Engineer: The target is the PpiC domain of the chaperone SurA from Hahella chejuensis: VEQSKVRHILVQQNELRDEIAAKKLIEEIYGKVQAGEDFAELAKAYSDDAVSAAAGGSLDWVNPGDMVPEFDQMMRETPVGAVSKPFQSTFGWHILQVQD

The starting binder is an antibody Fv: VH: EVQLVQSGAEVKKPGSSVKVSCKASGGSFRISYISWVRQAPGQGLEWMGGIFPINGTTNYAQKFQGRVTITADESTSTAYMELSSLRSEDTAVYYCARWGEVAPRYRYSWGQGTLVTVSS VL: NFMLTQPHSVSESPGKTVTISCTRSSGNIRFYGVYWYQQRPGSAPTTVIYRHNHLPSGVPDRFSGSIDSSSNSASLTISGLKTEDEADYYCQSWDKGFTFKVFGGGTKLTVL

Predicted starting complex, target first:
């Protein structure tokens, strides 16, 4: 089985937040995760991906190639258990964690 | 990729109810948003509502509030849309769709459609 | 609540370029994601543009999307028009808070 279990947090531009602010926010969220705050609770509080936010950021099991290129690449580069640095995709700014 | 297979066509009398199923295969059913959209003959697409299967949260278009009920059964990976108090104006093709607000995925699936005909 | 307004129909000759507009009545369109769907007669819709201007895998690059914040509108542009592009086209977006979806009224594209 070549699937990965992945969760992420997405921050997008909106009427209150421009691109610079979005990058700053995901960097702050990354810092909170690195300081030991619970990833799932941060996802519920901050993620603009409504579906996965409700699930603590979970995307469940993911096949290679299921994701947009930037996300897929970061997912492949991130060791199991690790949280990625902030990165950008066509959706906005992310951090991800490969859980399995 | 997620495949959505809907139940077959139905003929209904005014005043009755119809329940259309939408079975998902491939990909996560639990981590998704399932929408229902209808299209009357010669008309456009009309969003009816949707559900997050993970916690059962539903959203309904105002027009259908009180007449539509959307449910999901994780054990069978099936969503349901029930429309009550049917009228002839409810004759339409009903689609389920799984839409790309599951970032970072951008693969959208539409069911094949279910024709519901309301006639006496 | 908001509406998405599309022209009822557009037509153009094979090989030419057509643009279909989609105007949002309230809320800044750039923040709510605009999606475009193609529906050929007798078929379920398929997605041709997601999130303003991105193409799903398999959609020809002669399809493109754009937005214009000043007019609060989105556009679907099809260049090198082919007879197979004859279809109904719908734009779609979310309302504030991402709880409801709204479709435009649809645009019938005729390729003459």
């Amino acid at each position: 089985v070549e699937q990965s279990k992945v969760r992420h947090i997405l921050v997008q531009q909106n009427e209150l937040r421009d691109e610079i602010a979005a990058k700053k926010l995901i960097e702050e969220i990354y810092g909170k995760v690195q300081a030991g705050e619970d990833f799932a609770e941060l996802a519920k509080a901050y993620s603009d991906d409504a579906v996965s936010a409700a699930a603590g950021g979970s995307l469940d099991w993911v096949n290679p190639g299921d994701m947009v290129p930037e996300f897929d690449q970061m997912m492949r580069e991130t060791p199991v258990g690790a949280v990625s640095k902030p990165f950008q995709s066509t959706f906005g700014w992310h951090i991800l964690q490969v859980q399995d | 990729e997620v495949q959505l297979v809907q139940s077959g066509a139905e003929v209904k009398k005014p005043g009755s109810s119809v329940k259309v199923s939408c079975k998902a295969s491939g990909g996560s059913f639990r981590i998704s948003y399932i929408s229902w959209v209808r299209q009357a003959p010669g008309q456009g697409l009309e969003w009816m509502g949707g559900i997050f299967p993970i916690n059962g949260t539903t959203n309904y278009a105002q027009k259908f509030q009180g007449r539509v009920t959307i449910t999901a059964d994780e054990s069978t990976s099936t969503a349901y849309m029930e429309l009550s108090s049917l009228r002839s104006e409810d004759t339409a093709v009903y689609y389920c769709a799984r839409w790309g607000e599951v970032a970072p995925r951008y693969r959208y699936s539409w069911g094949q459609g279910t024709l519901v005909t309301v006639s006496s | 609540n908001f509406m998405l307004t599309q022209p009822h129909s557009v037509s153009e000759s094979p090989g030419k370029t057509v643009t279909i507009s989609c105007t949002r009545s309230s809320g800044n369109i750039r923040f709510y994601g605009v999606y475009w769907y193609q529906q050929r007669p007798g078929s379920a819709p398929t997605t041709v543009i997601y999130r303003h201007n991105h193409l799903p895998s398999g959609v020809p690059d002669r399809f493109s999307g754009s937005i214009d914040s000043s007019s609060n509108s989105a556009s679907l542009t099809i260049s090198g028009l082919k007879t197979e592009d004859e279809a109904d086209y719908y734009c779609q977006s979310w309302d504030k808070g991402f709880t409801f979806k709204v479709f435009g009224g649809g645009t019938k594209l005729t390729v003459l």

Where does it sit?

Analyst: It covers the target's helix around V51 and A55, the strand from L59 to W61, and loops bearing E15, D66 and F91. Binder residues carry a VH or VL label, and unlabelled ones are the target's. Numbering is sequential along each chain. Nothing here is measured; every structure and every change in binding is a model's prediction.

Engineer: VH I54, in CDR-H2, rests against A54 and A55. What's the binding verdict on VH I54W?

Analyst: Unfavorable: much weaker predicted binding. The model cannot place this design reliably, so there are no contacts to read. Tryptophan may be too bulky to lie against the helix.

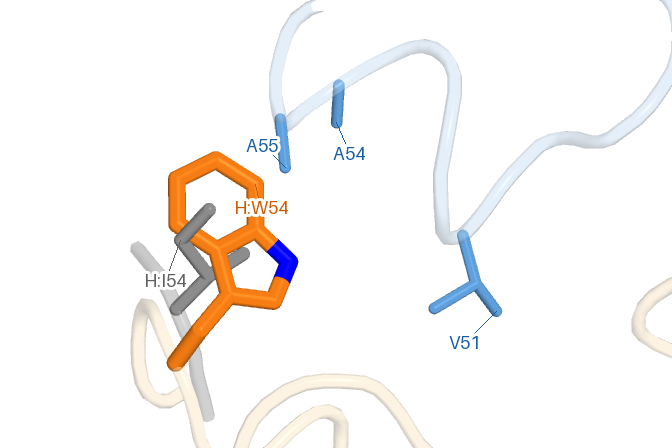
VH I54W beside V51, A54 and A55, with the old side chain gray, the new one orange and target residues blue. Here and below, any dashes link polar atoms that lie close in one sampled model; the description keeps to bonds found in a majority of the models.

Engineer: VH G100, in CDR-H3, has no lasting target contact. Can VH G100D out-bind the starting design?

Analyst: No, the prediction is a tie. The aspartate only grazes V51, and VH V102 picks up D49. The new charge apparently finds no partner, and glycine stays.

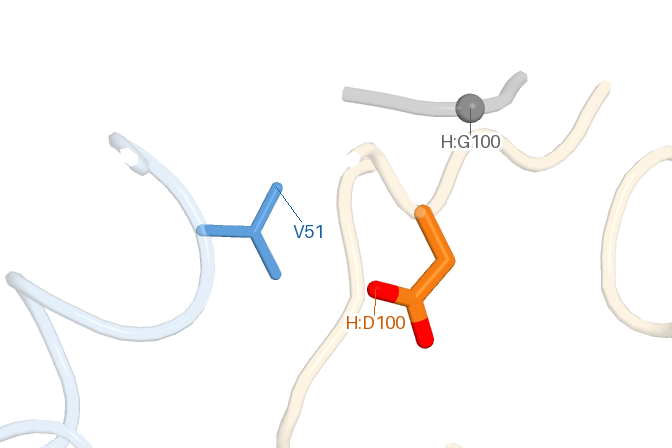
VH G100D near V51.

Engineer: VL G97, in CDR-L3, also sits clear of the target. How would binding shift with VL G97S?

Analyst: It is predicted to strengthen, making this design the parent, the one that further mutations build on. Serine makes no steady contact itself, but VH V102 now meets D49, VH P104 meets D66, and VH R105 forms a backbone-to-backbone hydrogen bond with D66. The effect may be indirect, through the seating of CDR-H3.

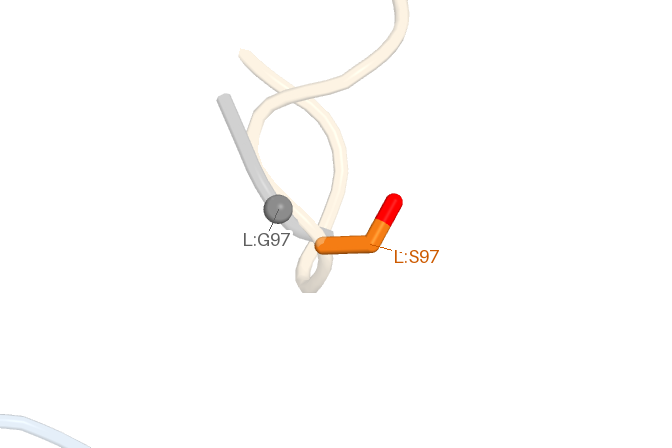
VL G97S, with no target residue close enough to draw.

Engineer: VH E101 hydrogen-bonds to Q12, VH R105 to the backbones of G65 and D66, and the VL N28 backbone, in CDR-L1, to E15. Does combining VH E101P, VH R105K and VL N28D enhance affinity?

Analyst: Yes, predicted affinity is enhanced, and all three carry forward. Proline lies against V51 and L59. Lysine keeps arginine's bonds and leans on D66 and M67, while aspartate keeps the E15 bond and adds packing there. Backbone hydrogen bonds appear from VH V102 to D49 and VH A103 to V68, though some packing elsewhere goes. Proline plausibly suits that nonpolar patch and stiffens the loop, but no single mutation can take the credit.

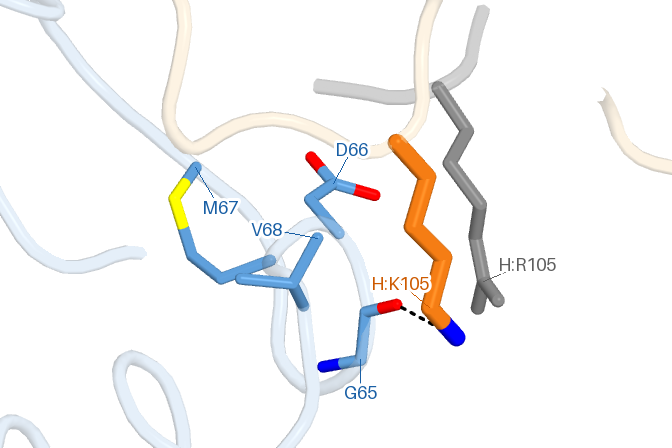
VH R105K beside G65, D66, M67 and V68.

Engineer: VH P104 sits against L59 and M67. Claim: VH P104R and the parent bind about equally. True or false?

Analyst: False; this design is predicted to bind better and becomes the parent. Arginine retains M67, hydrogen-bonds to the backbones of L59 and W61, and forms a salt bridge with D66. Its long stem probably preserves nonpolar contact while its positive tip reaches backbone oxygens and the acid.

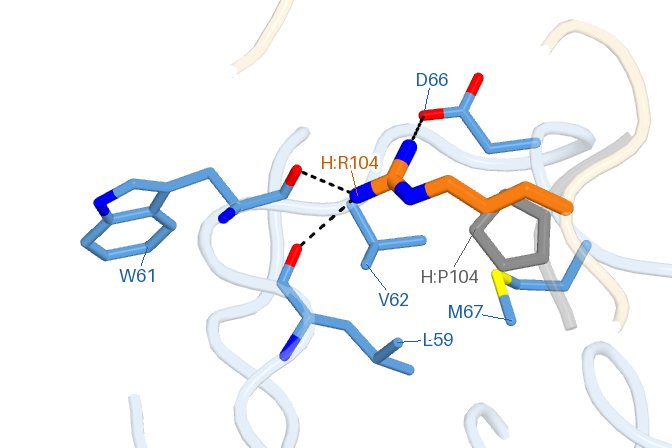
VH P104R among L59, W61, D66 and M67.

Engineer: VH I31, in CDR-H1, touches A55, S58, L59 and D60. What's the verdict on VH I31Y?

Analyst: Unfavorable: weaker computed binding, so isoleucine stays. Tyrosine keeps the other contacts but loses L59. A flat ring may fit the junction of helix and strand less well than a compact, branched side chain.

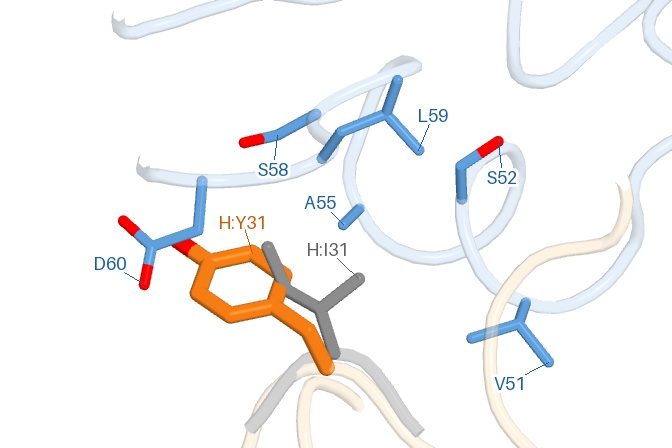
VH I31Y beside A55, S58, L59 and D60.

Engineer: In the same loop, VH S28 now just brushes D60. Can VH S28Q out-bind the parent?

Analyst: No, they tie in the model, and serine remains. Glutamine reaches the backbones of L59 and W61 with hydrogen bonds and rests on D60. Those gains may only repay the cost of ordering a flexible side chain and shedding its water.

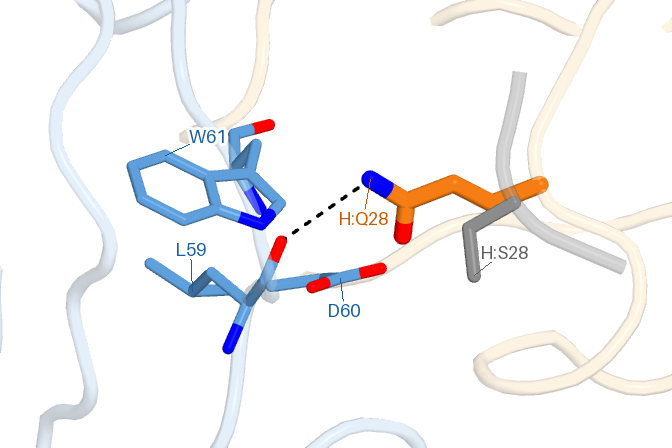
VH S28Q alongside L59, D60 and W61.

Engineer: VH P101 contacts V51, S52 and L59, VH K105 holds D66 and M67, and VL D28 engages E15. How would binding shift with VH P101S, VH K105G and VL D28K?

Analyst: It is expected to weaken sharply, so the parent stands. Serine trades proline's packing for a hydrogen bond to D49. Glycine loses D66 and M67, merely skimming V68 and F91, and lysine keeps only the backbone bond to E15. Lost packing and a looser CDR-H3 are likely causes, though the mutations cannot be separated.

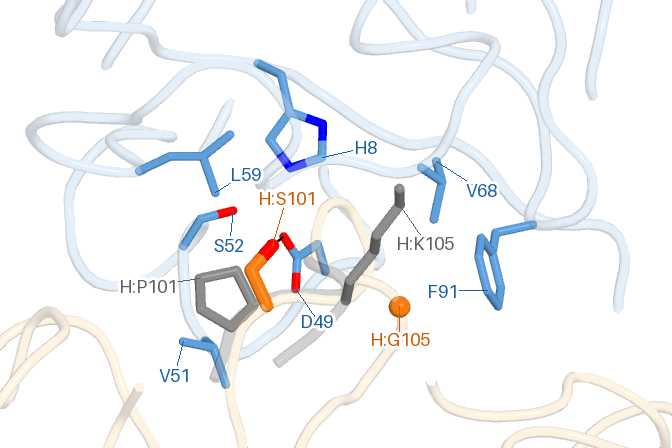
VH P101S and VH K105G with D49, V51, L59, V68 and F91.

Engineer: VH R104 engages L59, W61, D66 and M67. VL F31 covers Q13 through E15, and VL R51, in CDR-L2, leans on F91. Do VH R104T, VL F31L and VL R51P together enhance affinity?

Analyst: No, modelled affinity is greatly diminished, and none is kept. Threonine retains only M67, leucine moves to L16, and proline leaves the target. VH I31 and VH F52 also lose helix contacts, despite some new VL contacts elsewhere. Losing the polar network of VH R104 probably matters, but its share is unclear.

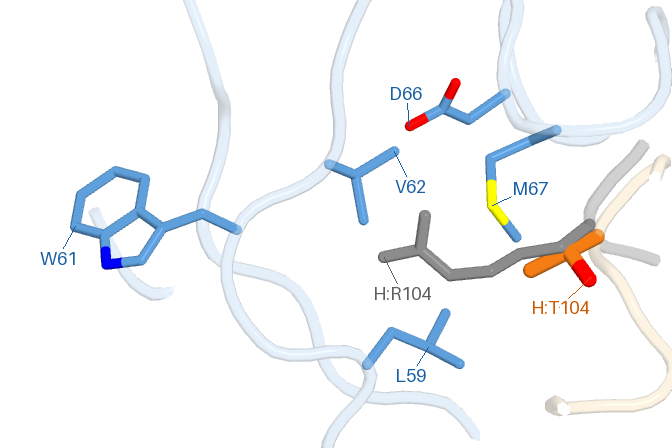
VH R104T with L59, W61, D66 and M67.

Engineer: VH G100 now lightly touches V51. Claim: VH G100H binds about as well as the parent. True or false?

Analyst: False; predicted binding is far worse, so glycine stays. Histidine scarcely reaches L59 and M67, while VH I31 loses A55 and D60 and VH P101 loses L59. The smaller aspartate is tolerated in the starting design, so the ring may be displacing its neighbors.

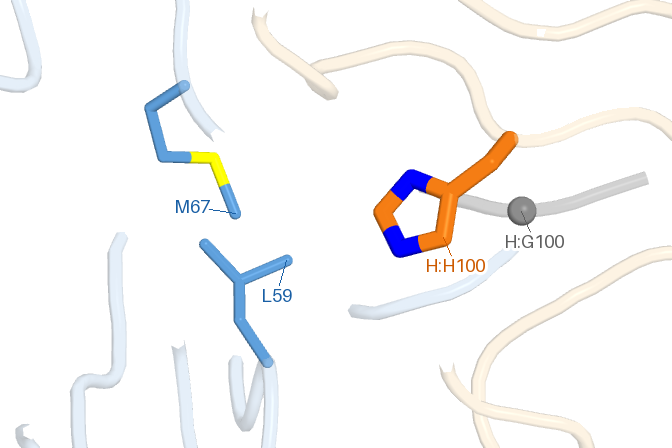
VH G100H near L59 and M67.

Engineer: VH A103 pairs its backbone with that of V68 and touches F91. What's the verdict on VH A103R?

Analyst: Unfavorable: weaker binding in the model, and it is dropped. The arginine gives up both contacts to bond with the L59 backbone, which VH R104 releases. The adjacent arginines may compete for one site.

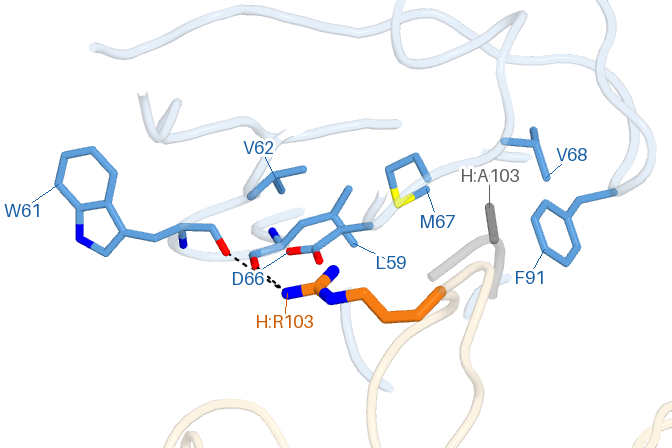
VH A103R with L59, D66, V68 and F91.

Engineer: Back to VH P101, against V51, S52 and L59. How would binding shift with VH P101R?

Analyst: The prediction is a steep weakening, so proline stays. No dependable binding arrangement emerges. A long, charged side chain presumably suits this largely nonpolar spot poorly, and the loop also loses proline's constraint.

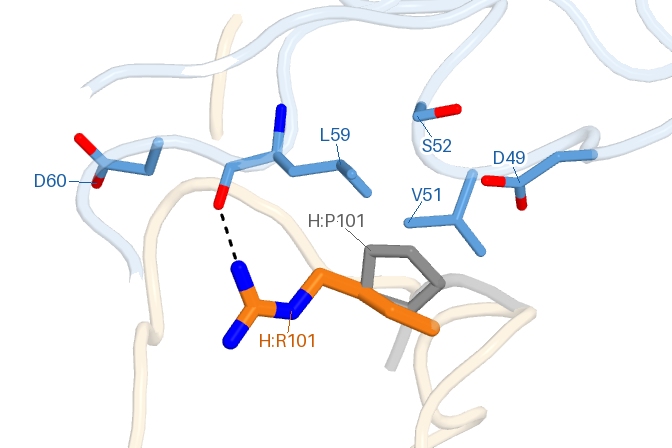
VH P101R near D49, V51, S52 and L59.

Engineer: VH I31 meets A55 and S58 through D60, VH N55 in CDR-H2 grazes A54, and VH A103 meets V68 and F91. Do VH I31N, VH N55D and VH A103R enhance affinity?

Analyst: No, computed affinity is much diminished, and the parent is unchanged. The placement is too uncertain for contacts to explain why. VH A103R is unfavorable alone, and the other mutations may compound that.

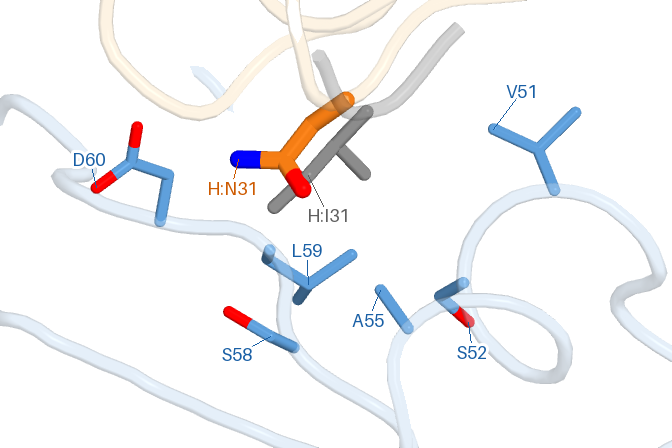
VH I31N, laid onto the parent's pose, near A55, S58, L59 and D60.

Engineer: Take VH A103 again, with its V68 bond and F91 contact. Claim: VH A103T and the parent bind about equally. True or false?

Analyst: True, about equally by prediction, so alanine remains. Threonine preserves the V68 bond and touches F71 instead of F91, while VH V102 loses L10. A modest side chain seems acceptable if the backbone pairing survives.

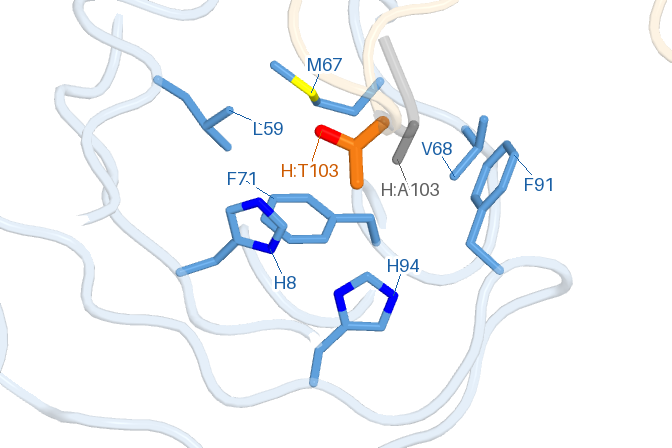
VH A103T among V68, F71 and F91.

Engineer: VH P101 rests on V51, S52 and L59, and VL D28 on E15, while VL N53 in CDR-L2 has no stable contact. What's the verdict on VH P101G, VL D28S and VL N53T?

Analyst: Unfavorable: weaker predicted binding, and none carries forward. Glycine only brushes D49 and V51, serine keeps just the backbone bond to E15, and threonine stays off the target. VH R104 also loses its W61 bond. Removing proline's packing is a plausible cause, though this design does not isolate it.

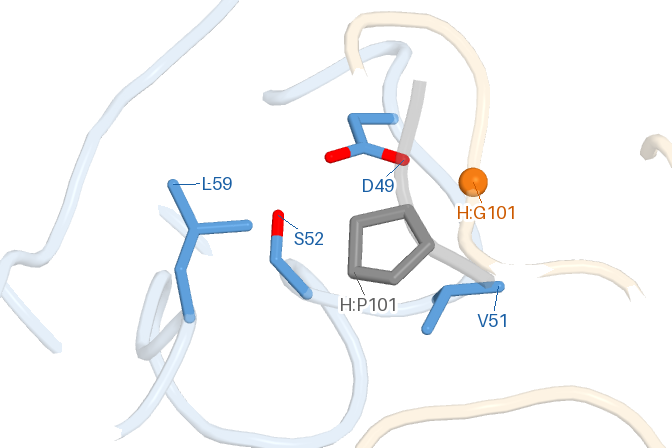
VH P101G beside D49, V51, S52 and L59.

Engineer: VL F31, in CDR-L1, lies along Q13, N14 and E15. Can VL F31Y out-bind the parent?

Analyst: No, it is a predicted tie, and phenylalanine stays. Tyrosine covers the same residues, suggesting that the ring does the work and the hydroxyl adds little.

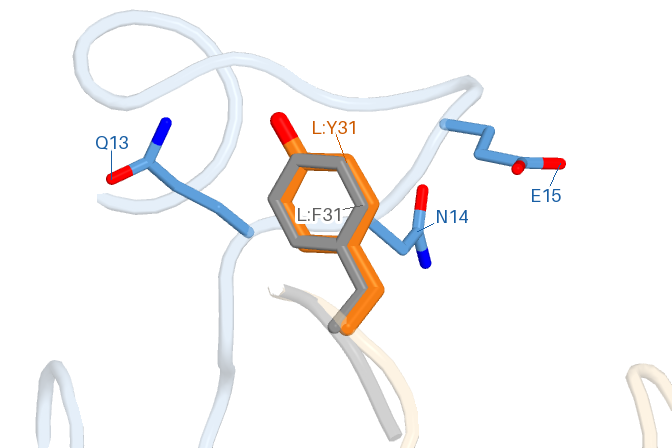
VL F31Y along Q13, N14 and E15.

Engineer: Which design comes out best overall?

Analyst: The one carrying VH E101P, VH P104R, VH R105K, VL N28D and VL G97S. It is predicted to bind far better than the start, with a confidently modelled interface. Its sequence is: VH: EVQLVQSGAEVKKPGSSVKVSCKASGGSFRISYISWVRQAPGQGLEWMGGIFPINGTTNYAQKFQGRVTITADESTSTAYMELSSLRSEDTAVYYCARWGPVARKYRYSWGQGTLVTVSS VL: NFMLTQPHSVSESPGKTVTISCTRSSGDIRFYGVYWYQQRPGSAPTTVIYRHNHLPSGVPDRFSGSIDSSSNSASLTISGLKTEDEADYYCQSWDKSFTFKVFGGGTKLTVL

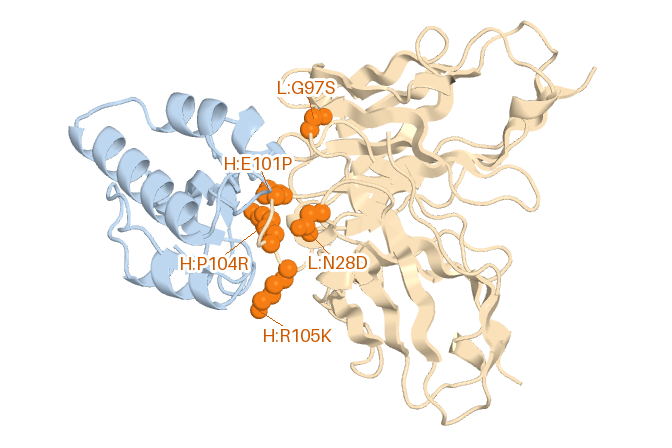
The whole final complex, with the target pale blue, the binder pale orange and side chains that differ from the start as orange spheres.

Engineer: What does this target want from a binder?

Analyst: The predictions favor an interface centered on CDR-H3. That means proline at VH 101 against V51 and L59, a small residue at VH 103 pairing with the V68 backbone, and arginine at VH 104 bridging D66 and the strand backbone. VH V102 and VH K105 add packing and backbone bonds.

Around that center, they favor branched nonpolar side chains at VH 31 and VH 54, which join VH F52 on the helix. Phenylalanine or tyrosine serves at VL 31, while VL D28 and VL Y32 hold E15, and VL R51 and VL H54 meet F91.

They disfavor large rings at VH 31, VH 54 and VH 100, arginine at VH 101 or VH 103, and combinations that strip CDR-H3 of its packing or salt bridge. Extra hydrogen bonds, as at VH 28, need not improve predicted binding.